# Designing a minibinder for a helix-turn-helix protein

The target is a helix-turn-helix domain-containing protein from Chitinophagaceae.

Target sequence: MIQERLVIRAAAIAIRDAIIAHPLSKKTPSSFATELRVDRNKVLPAFKELTGTTIRRFQLERLMEAASRMLLDGMSVKEVAIECGYKDYQNNFTRGFRKVFRMGPEEWLRLQLVAKEKTKPNRDD

Starting binder: SEESEAAFDEVARFYKLFKALAAIVGDEETRREYEAARRQFEEVKRRRGDSSPEQIRAMRELARELLALIEKAAEKLERR

Predicted complex (target, then binder):
């Protein structure tokens, strides 16, 4: 008899690391389970036990962390939203960003740039 | 046959899972294990549709080997 618990645990690990490696991917939780040929009703709880959260929340967190880096690299909020797959829903991007960072992307970026100015070393006299 | 296709589906499932885990573990031992498993899986794929008892037994043996490799790889990742 094949040890299903082992396979489910291993699948949860593979999903976690796939999301870390490809944060811009918009795969659904069901898609991960289907591709690894595991029972969704078993892998979702295993993922939560492994990571402390759901696949969808984990995906959102990694996506918005990537979005924050794009903003710091100088991309506009609109450009970042498009890159993150929010072509038709700029407000959906802002809502997701707020879920992760507790503020909108424009406000978040402004605070990062202010913090950067305070730490610049070019204070002559 | 149903039995042959079920055995192939199981091998393919375990192979895909081990491939994903091996890429993450990344050590030399696991890489060598993955290359050996890949060669065995390519042989199984070449003979897809062969419903002989010998082929079904070969697929079942590979599935057992892959499951052991999956367990080993998962344990390595859990220790990190």
């Amino acid at each position: 008899m094949i040890q299903e618990r082992l396979v489910i645990r291993a699948a949860a690990i593979a999903i976690r690391d796939a999301i870390i490696a490809h944060p811009l991917s918009k795969k659904t939780p069901s898609s991960f389970a289907t591709e690894l040929r595991v029972d969704r009703n078993k892998v979702l709880p295993a993922f939560k036990e492994l990571t402390g959260t759901t696949i969808r929340r984990f995906q959102l967190e990694r996506l918005m962390e990537a979005a924050s880096r794009m903003l710091l690299d100088g991309m506009s909020v609109k450009e970042v939203a498009i890159e993150c797959g929010y072509k038709d829903y700029q407000n959906n991007f802002t809502r997701g960003f707020r879920k992760v960072f507790r503020m909108g992307p424009e406000e978040w970026l402004r605070l990062q740039l202010v913090a950067k100015e305070k730490t610049k070393p070019n204070r002559d006299d | 046959s149903e039995e042959s296709e079920a055995a192939f589906d199981e091998v393919a499932r375990f192979y895909k899972l081990f491939k994903a885990l091996a890429a993450i573990v990344g050590d030399e031992e696991t890489r060598r294990e993955y290359e050996a498993a890949r060669r065995q899986f390519e042989e199984v794929k070449r003979r897809r549709g062969d419903s002989s008892p010998e082929q079904i037994r070969a697929m079942r043996e590979l599935a057992r080997e892959l499951l052991a490799l999956i367990e080993k790889a998962a344990e390595k990742l859990e220790r990190r």

All structures and outcomes here are computed rather than measured, and real binding may differ.

## The binder's first and third helices

Trial 1 makes the replacements D9I/E10I/R13S in binder helix 1. D9 grazes target R37, E10 has no lasting contact, and R13 hydrogen-bonds to the R37 backbone. The trial leaves a far weaker predicted binder than the baseline, meaning the best design so far, here the starting one. No reliable pose emerges, and the contacts cannot tell us which replacement is responsible.

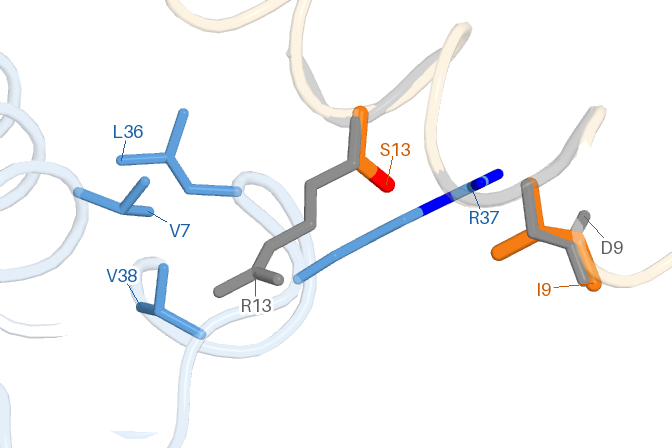
R13S and D9I laid onto the earlier pose near target L36 and R37, with old side chains gray, new ones orange and target residues blue. In every panel, a dashed line is a polar contact in that particular model; the text goes by what most predictions agree on, which may be fewer bonds.

Trial 2 is L21Y/I24K/L67Y. In helix 1, L21 touches target A14 and I24 touches target A14 and D17; in helix 3, L67 meets target L6. Swapped into the baseline, these replacements severely impair predicted binding. The pose becomes uncertain, perhaps because bulky rings and a charge fit poorly where aliphatic side chains sat.

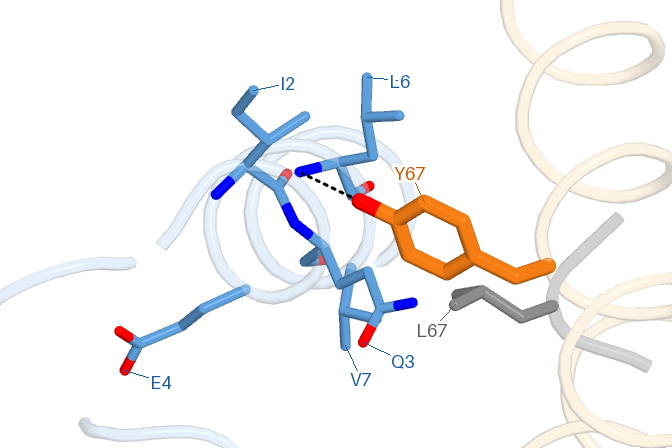
L67Y beside target Q3, L6 and V7.

Trial 3, R13M/L17K/E71M, alters the R13 backbone contact, E71 against target L6, and L17, which nestles among target V7, A10, A11 and L36. The variant is predicted to bind much less tightly. It has no dependable pose. Lysine at 17 is a natural suspect, since burying a charge among nonpolar groups is costly, but it is not tested alone.

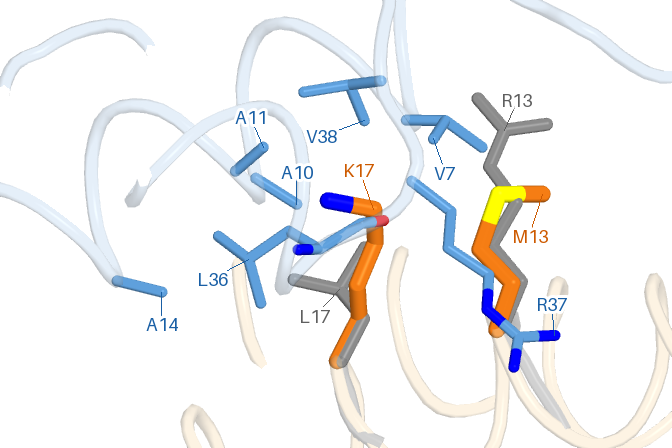
L17K and R13M laid onto the earlier pose near target V7, A10, A11, L36 and R37.

Trial 4, L17Y/A74R/L77K, changes the same leucine along with helix 3 residues A74, on target A10, and L77, on target I13. Its predicted affinity comes out far behind the baseline. The binder cannot be placed with confidence, plausibly because larger or charged groups crowd a close nonpolar fit.

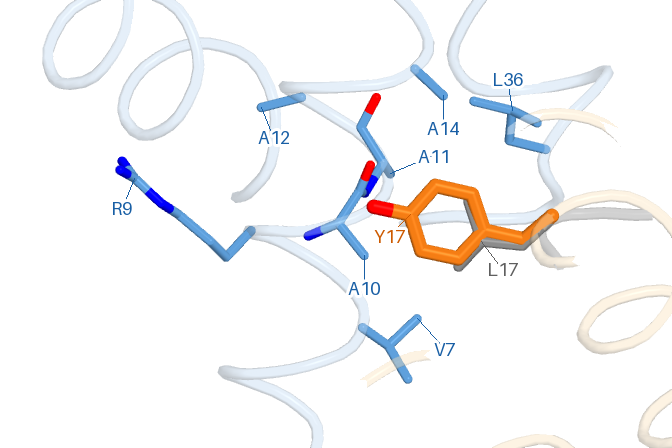
L17Y laid onto the earlier pose near target V7, A10, A11 and L36.

## Contacts with target L6 and R37

Trial 5 is L67M alone, at the leucine resting on target L6. Its modelled effect is to reduce binding. Even this conservative replacement leaves the pose unsettled, suggesting that leucine's branched shape matters as well as its hydrophobicity.

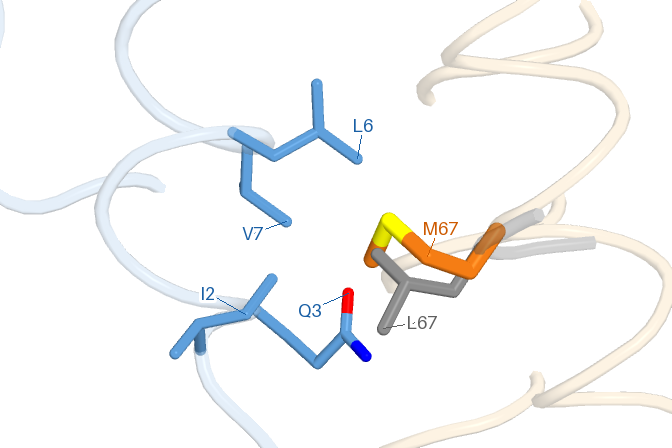
L67M beside target Q3, L6 and V7.

Trial 6 concerns binder A12, which only brushes target R37. If we introduce A12D, we expect about the same binding. The aspartate forms a salt bridge with R37, but an exposed ion pair may barely repay the cost of displacing water. The baseline keeps A12.

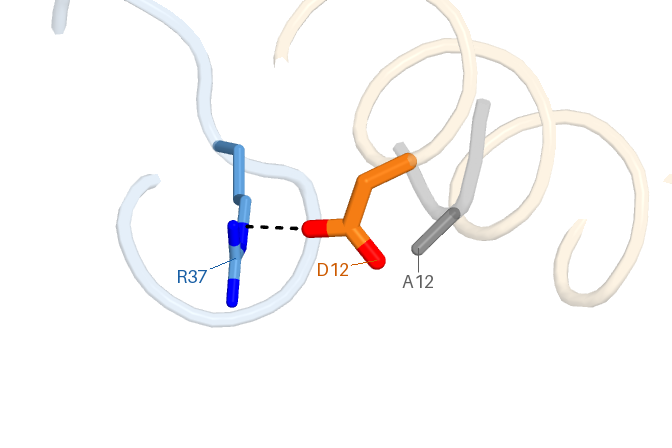
A12D beside target R37.

## Along the target helix from L6 to A21

Trial 7, L17W/L21I/I24H, replaces the helix 1 stripe that runs from target V7 past A14 to D17. It leaves a much weaker binder in the prediction. No clear pose remains. Tryptophan may be too large for position 17, though either companion could contribute.

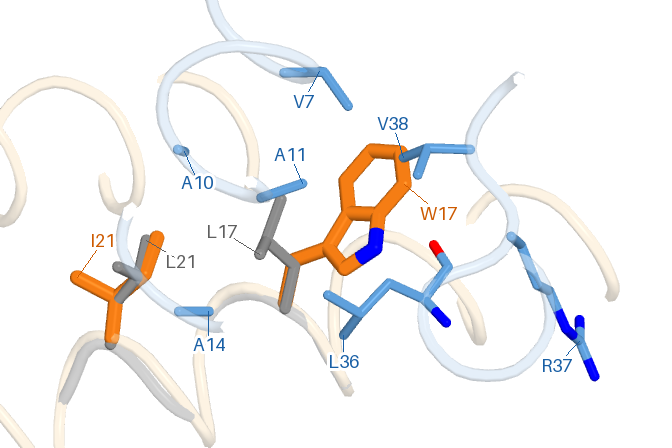
L17W and L21I laid onto the earlier pose near target V7, A10, A11, A14 and L36.

Trial 8 is L21A/L67V/E78N. The leucines cover target A14 and L6, while E78 in helix 3 pairs with target R9 and lies against I13. Put into the baseline, the set sharply impairs computed binding. The pose is unreliable, possibly because shorter side chains give up both packing and a salt bridge.

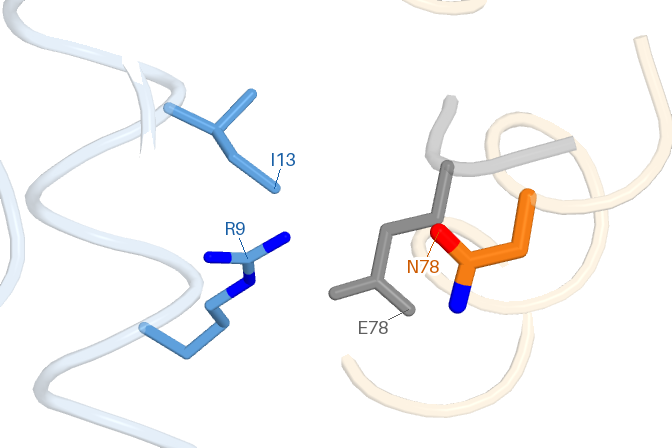
E78N laid onto the earlier pose near target R9 and I13.

Trial 9, A12L/R13A/I24F, changes A12 and R13 beside target R37, and I24 over target A14 and D17. The variant is predicted to bind more tightly, and it becomes the baseline. L12 and A13 both lie against R37, F24 spans target D17, A18 and A21, and binder L21 gains target A10. Broader nonpolar contact is a likely reason, although the credit cannot be divided. The R13 hydrogen bond is evidently dispensable in this setting.

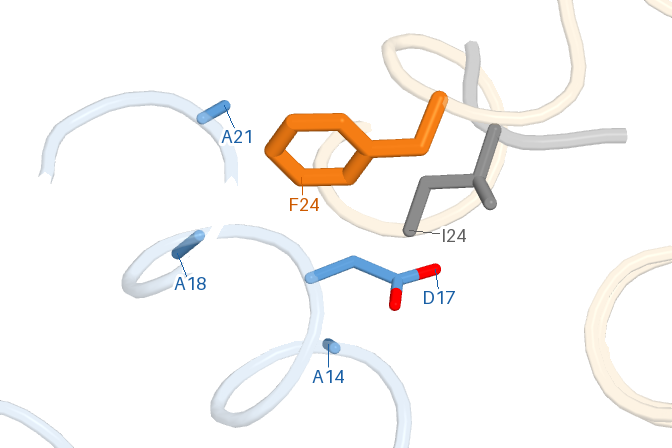
I24F beside target A14, D17, A18 and A21.

Trial 10 makes E71V, where the glutamate leans on target L6. Predicted affinity falls behind the baseline. Valine still touches L6, but binder L67 loses its contact there. A short, beta-branched residue, less suited to a helix, may disturb the neighboring packing.

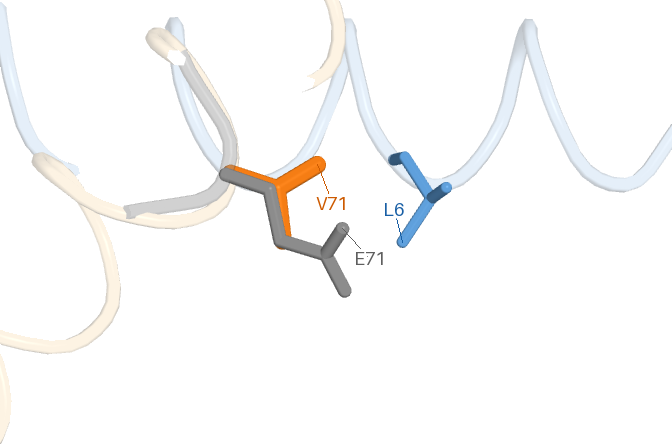
E71V beside target L6.

Trial 11 is A20M, at a helix 1 alanine that scarcely reaches target A14 and L36. The computed effect is to improve binding, and M20 joins the baseline. Methionine settles against both residues, while binder L21 gives up target A10. The long, flexible side chain appears to fill space that alanine left empty.

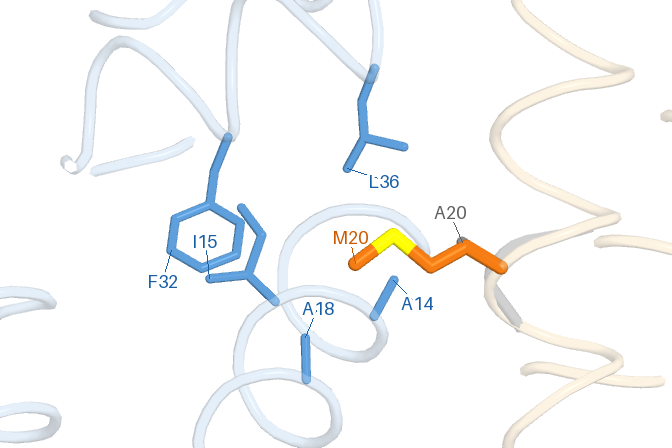
A20M among target A14, I15, A18, F32 and L36.

## The R37 loop and the flanks of the interface

Trial 12 is K16Y/L67N/R80H. Binder K16 sits near the like charge of target R37, L67 now touches target Q3 and L6, and terminal R80 has no stable contact. With these replacements, we expect far looser binding. The pose is poorly defined. A polar residue at 67 may be to blame, given that position's sensitivity in trial 5.

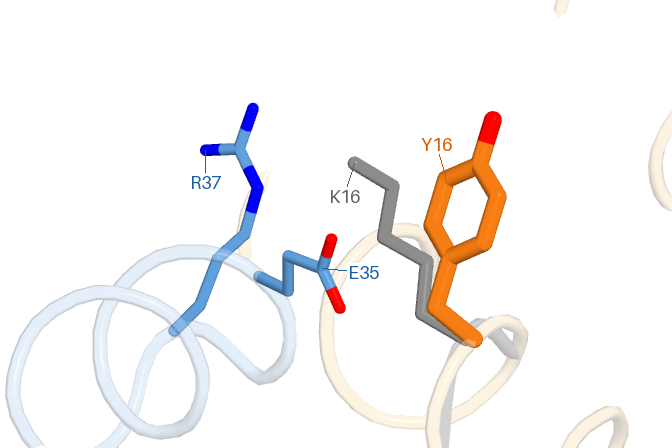
K16Y laid onto the earlier pose near target E35 and R37.

Trial 13, L12Y/M20L/R80I, alters L12 on target R37, M20 on target A14 and L36, and the free end of the binder. It leaves a weaker predicted binder. Y12 keeps R37 and I80 makes no lasting contact, but L20 reaches only A14. Binder K16 trades its closeness to R37 for a hydrogen bond to the target E35 backbone, while L17 loses target V7 and L67 loses target L6. Leucine's shorter reach could contribute to this loosened packing.

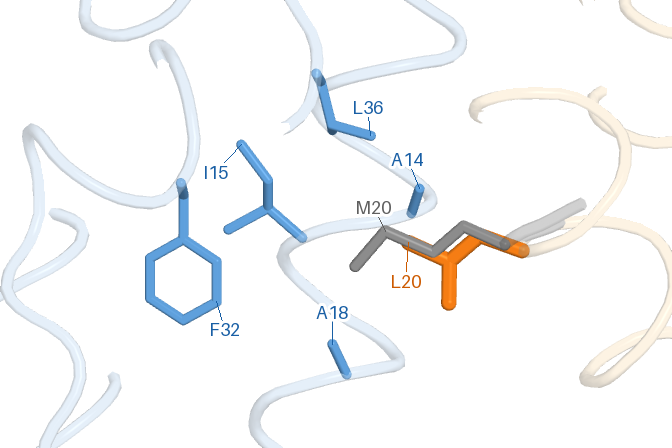
M20L among target A14, I15, A18, F32 and L36.

Trial 14 is F24Y/E71T/E78S. F24 covers target D17, A18 and A21, E71 meets target L6, and E78 engages target R9 and I13. Swapped into the baseline, these greatly impair modelled binding. No trustworthy pose results. Threonine is beta-branched like the valine of trial 10, and serine cannot form the salt bridge, so the added hydroxyl at 24 need not be the cause.

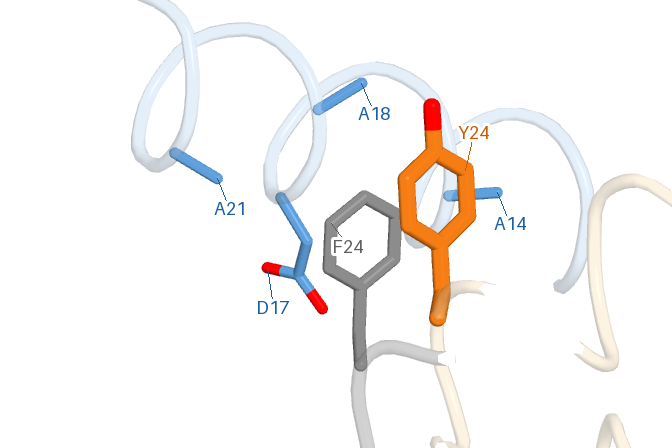
F24Y beside target A14, D17, A18 and A21.

Trial 15 is L12Q/A74M/L77Y. L12 rests on target R37, A74 on target A10, and L77 on target I13, with its backbone hydrogen-bonded to target R16. The variant is expected to bind far less tightly. Yet M74 touches target R9, A10 and I13, and Y77 contacts I13 and D17 and hydrogen-bonds to R16 and D17. Meanwhile Q12 only skims R37, and binder E78 loses I13. The contacts do not readily explain so large a drop, though added bulk may strain the fit of helix 3.

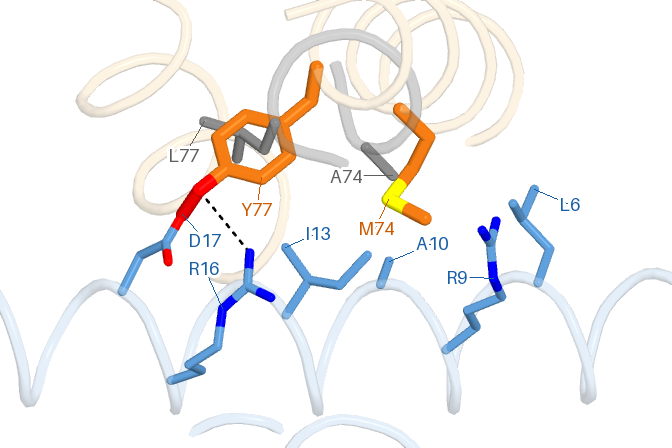
L77Y and A74M beside target R9, A10, I13, R16 and D17.

Trial 16, F14I/L17K/L21M, changes F14 on target V7, L17 in its nonpolar cluster, and L21 on target A14. Computed affinity comes out far behind the baseline. As in trial 3, a variant carrying K17 has no convincing pose, which fits a penalty for buried charge without proving it.

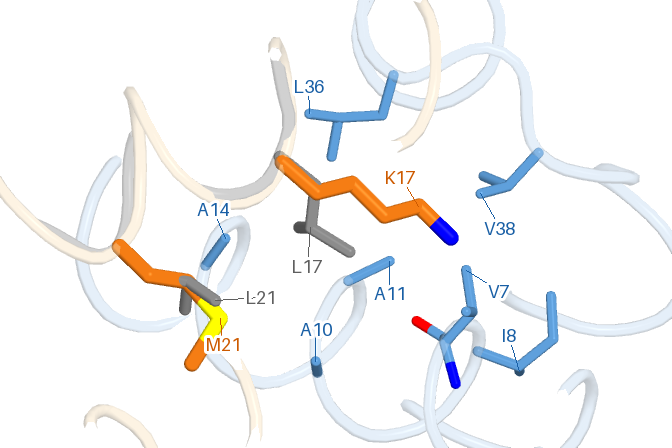
L17K and L21M laid onto the earlier pose near target V7, A10, A11, A14 and L36.

Trial 17 is L12D/A23S/E75D. L12 lies on target R37, whereas A23 in helix 1 and E75 in helix 3 have no persistent target contact. The predicted effect is to improve binding, and all three replacements are kept. D12 packs against R37 and forms a salt bridge with it, D75 pairs with target R9, and S23 still has no steady partner. Charge complementarity is a plausible reason. Aspartate at 12 made little difference in trial 6, so the gain may depend on its new surroundings or on the other replacements.

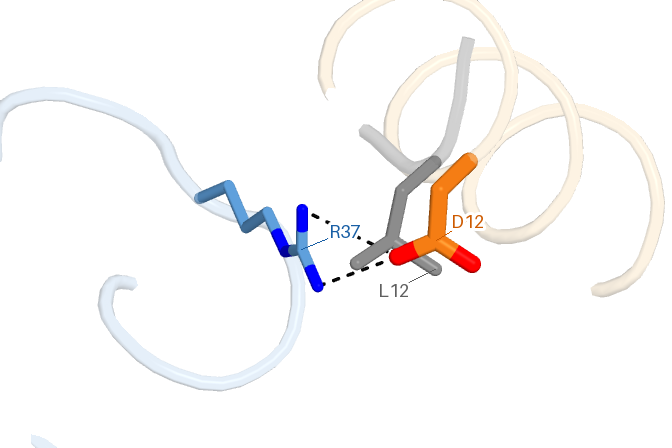
L12D beside target R37.

## The interface as a whole

The design from trial 17 is the best overall, with a confidently modelled interface and far stronger predicted binding than the start. It carries A12D/R13A/A20M/A23S/I24F/E75D.

Final binder: SEESEAAFDEVDAFYKLFKMLASFVGDEETRREYEAARRQFEEVKRRRGDSSPEQIRAMRELARELLALIEKAADKLERR

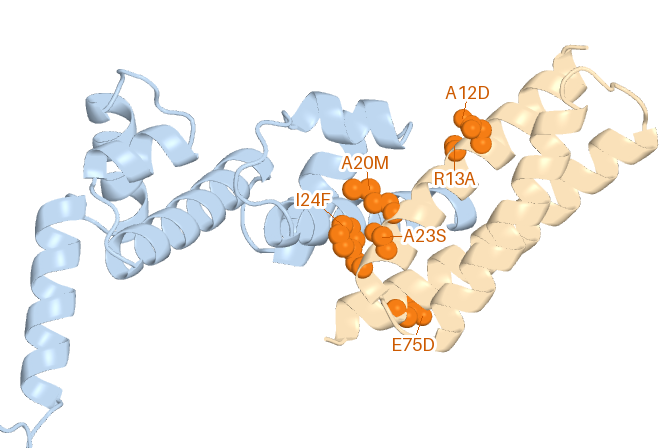
The final complex, with the target pale blue, the binder pale orange and the side chains that differ from the start as orange spheres.

The predictions favor a closely fitted nonpolar stripe on binder helix 1: F14 on target Q3 and V7, L17 on V7, A10 and A11, M20 on A14 and L36, L21 on A14, and F24 on D17 and A18. The long methionine at 20 has the clearest support, since it helps on its own.

On helix 3, they favor leucine at 67 and glutamate at 71 against target L6, a small alanine at 74 against A10, and leucine at 77 against I13. Around this core, acidic side chains complement the target's arginines: binder D12 pairs with R37, next to a small A13, and binder D75 and E78 pair with R9.

The predictions argue against replacing L67, even conservatively, and against valine at 71. With less certainty, because the replacements come in groups, they also disfavor charge or large rings at 17, extra bulk at 74 and 77, and short neutral side chains at 78. An added salt bridge or hydrogen bond does not by itself ensure tighter predicted binding.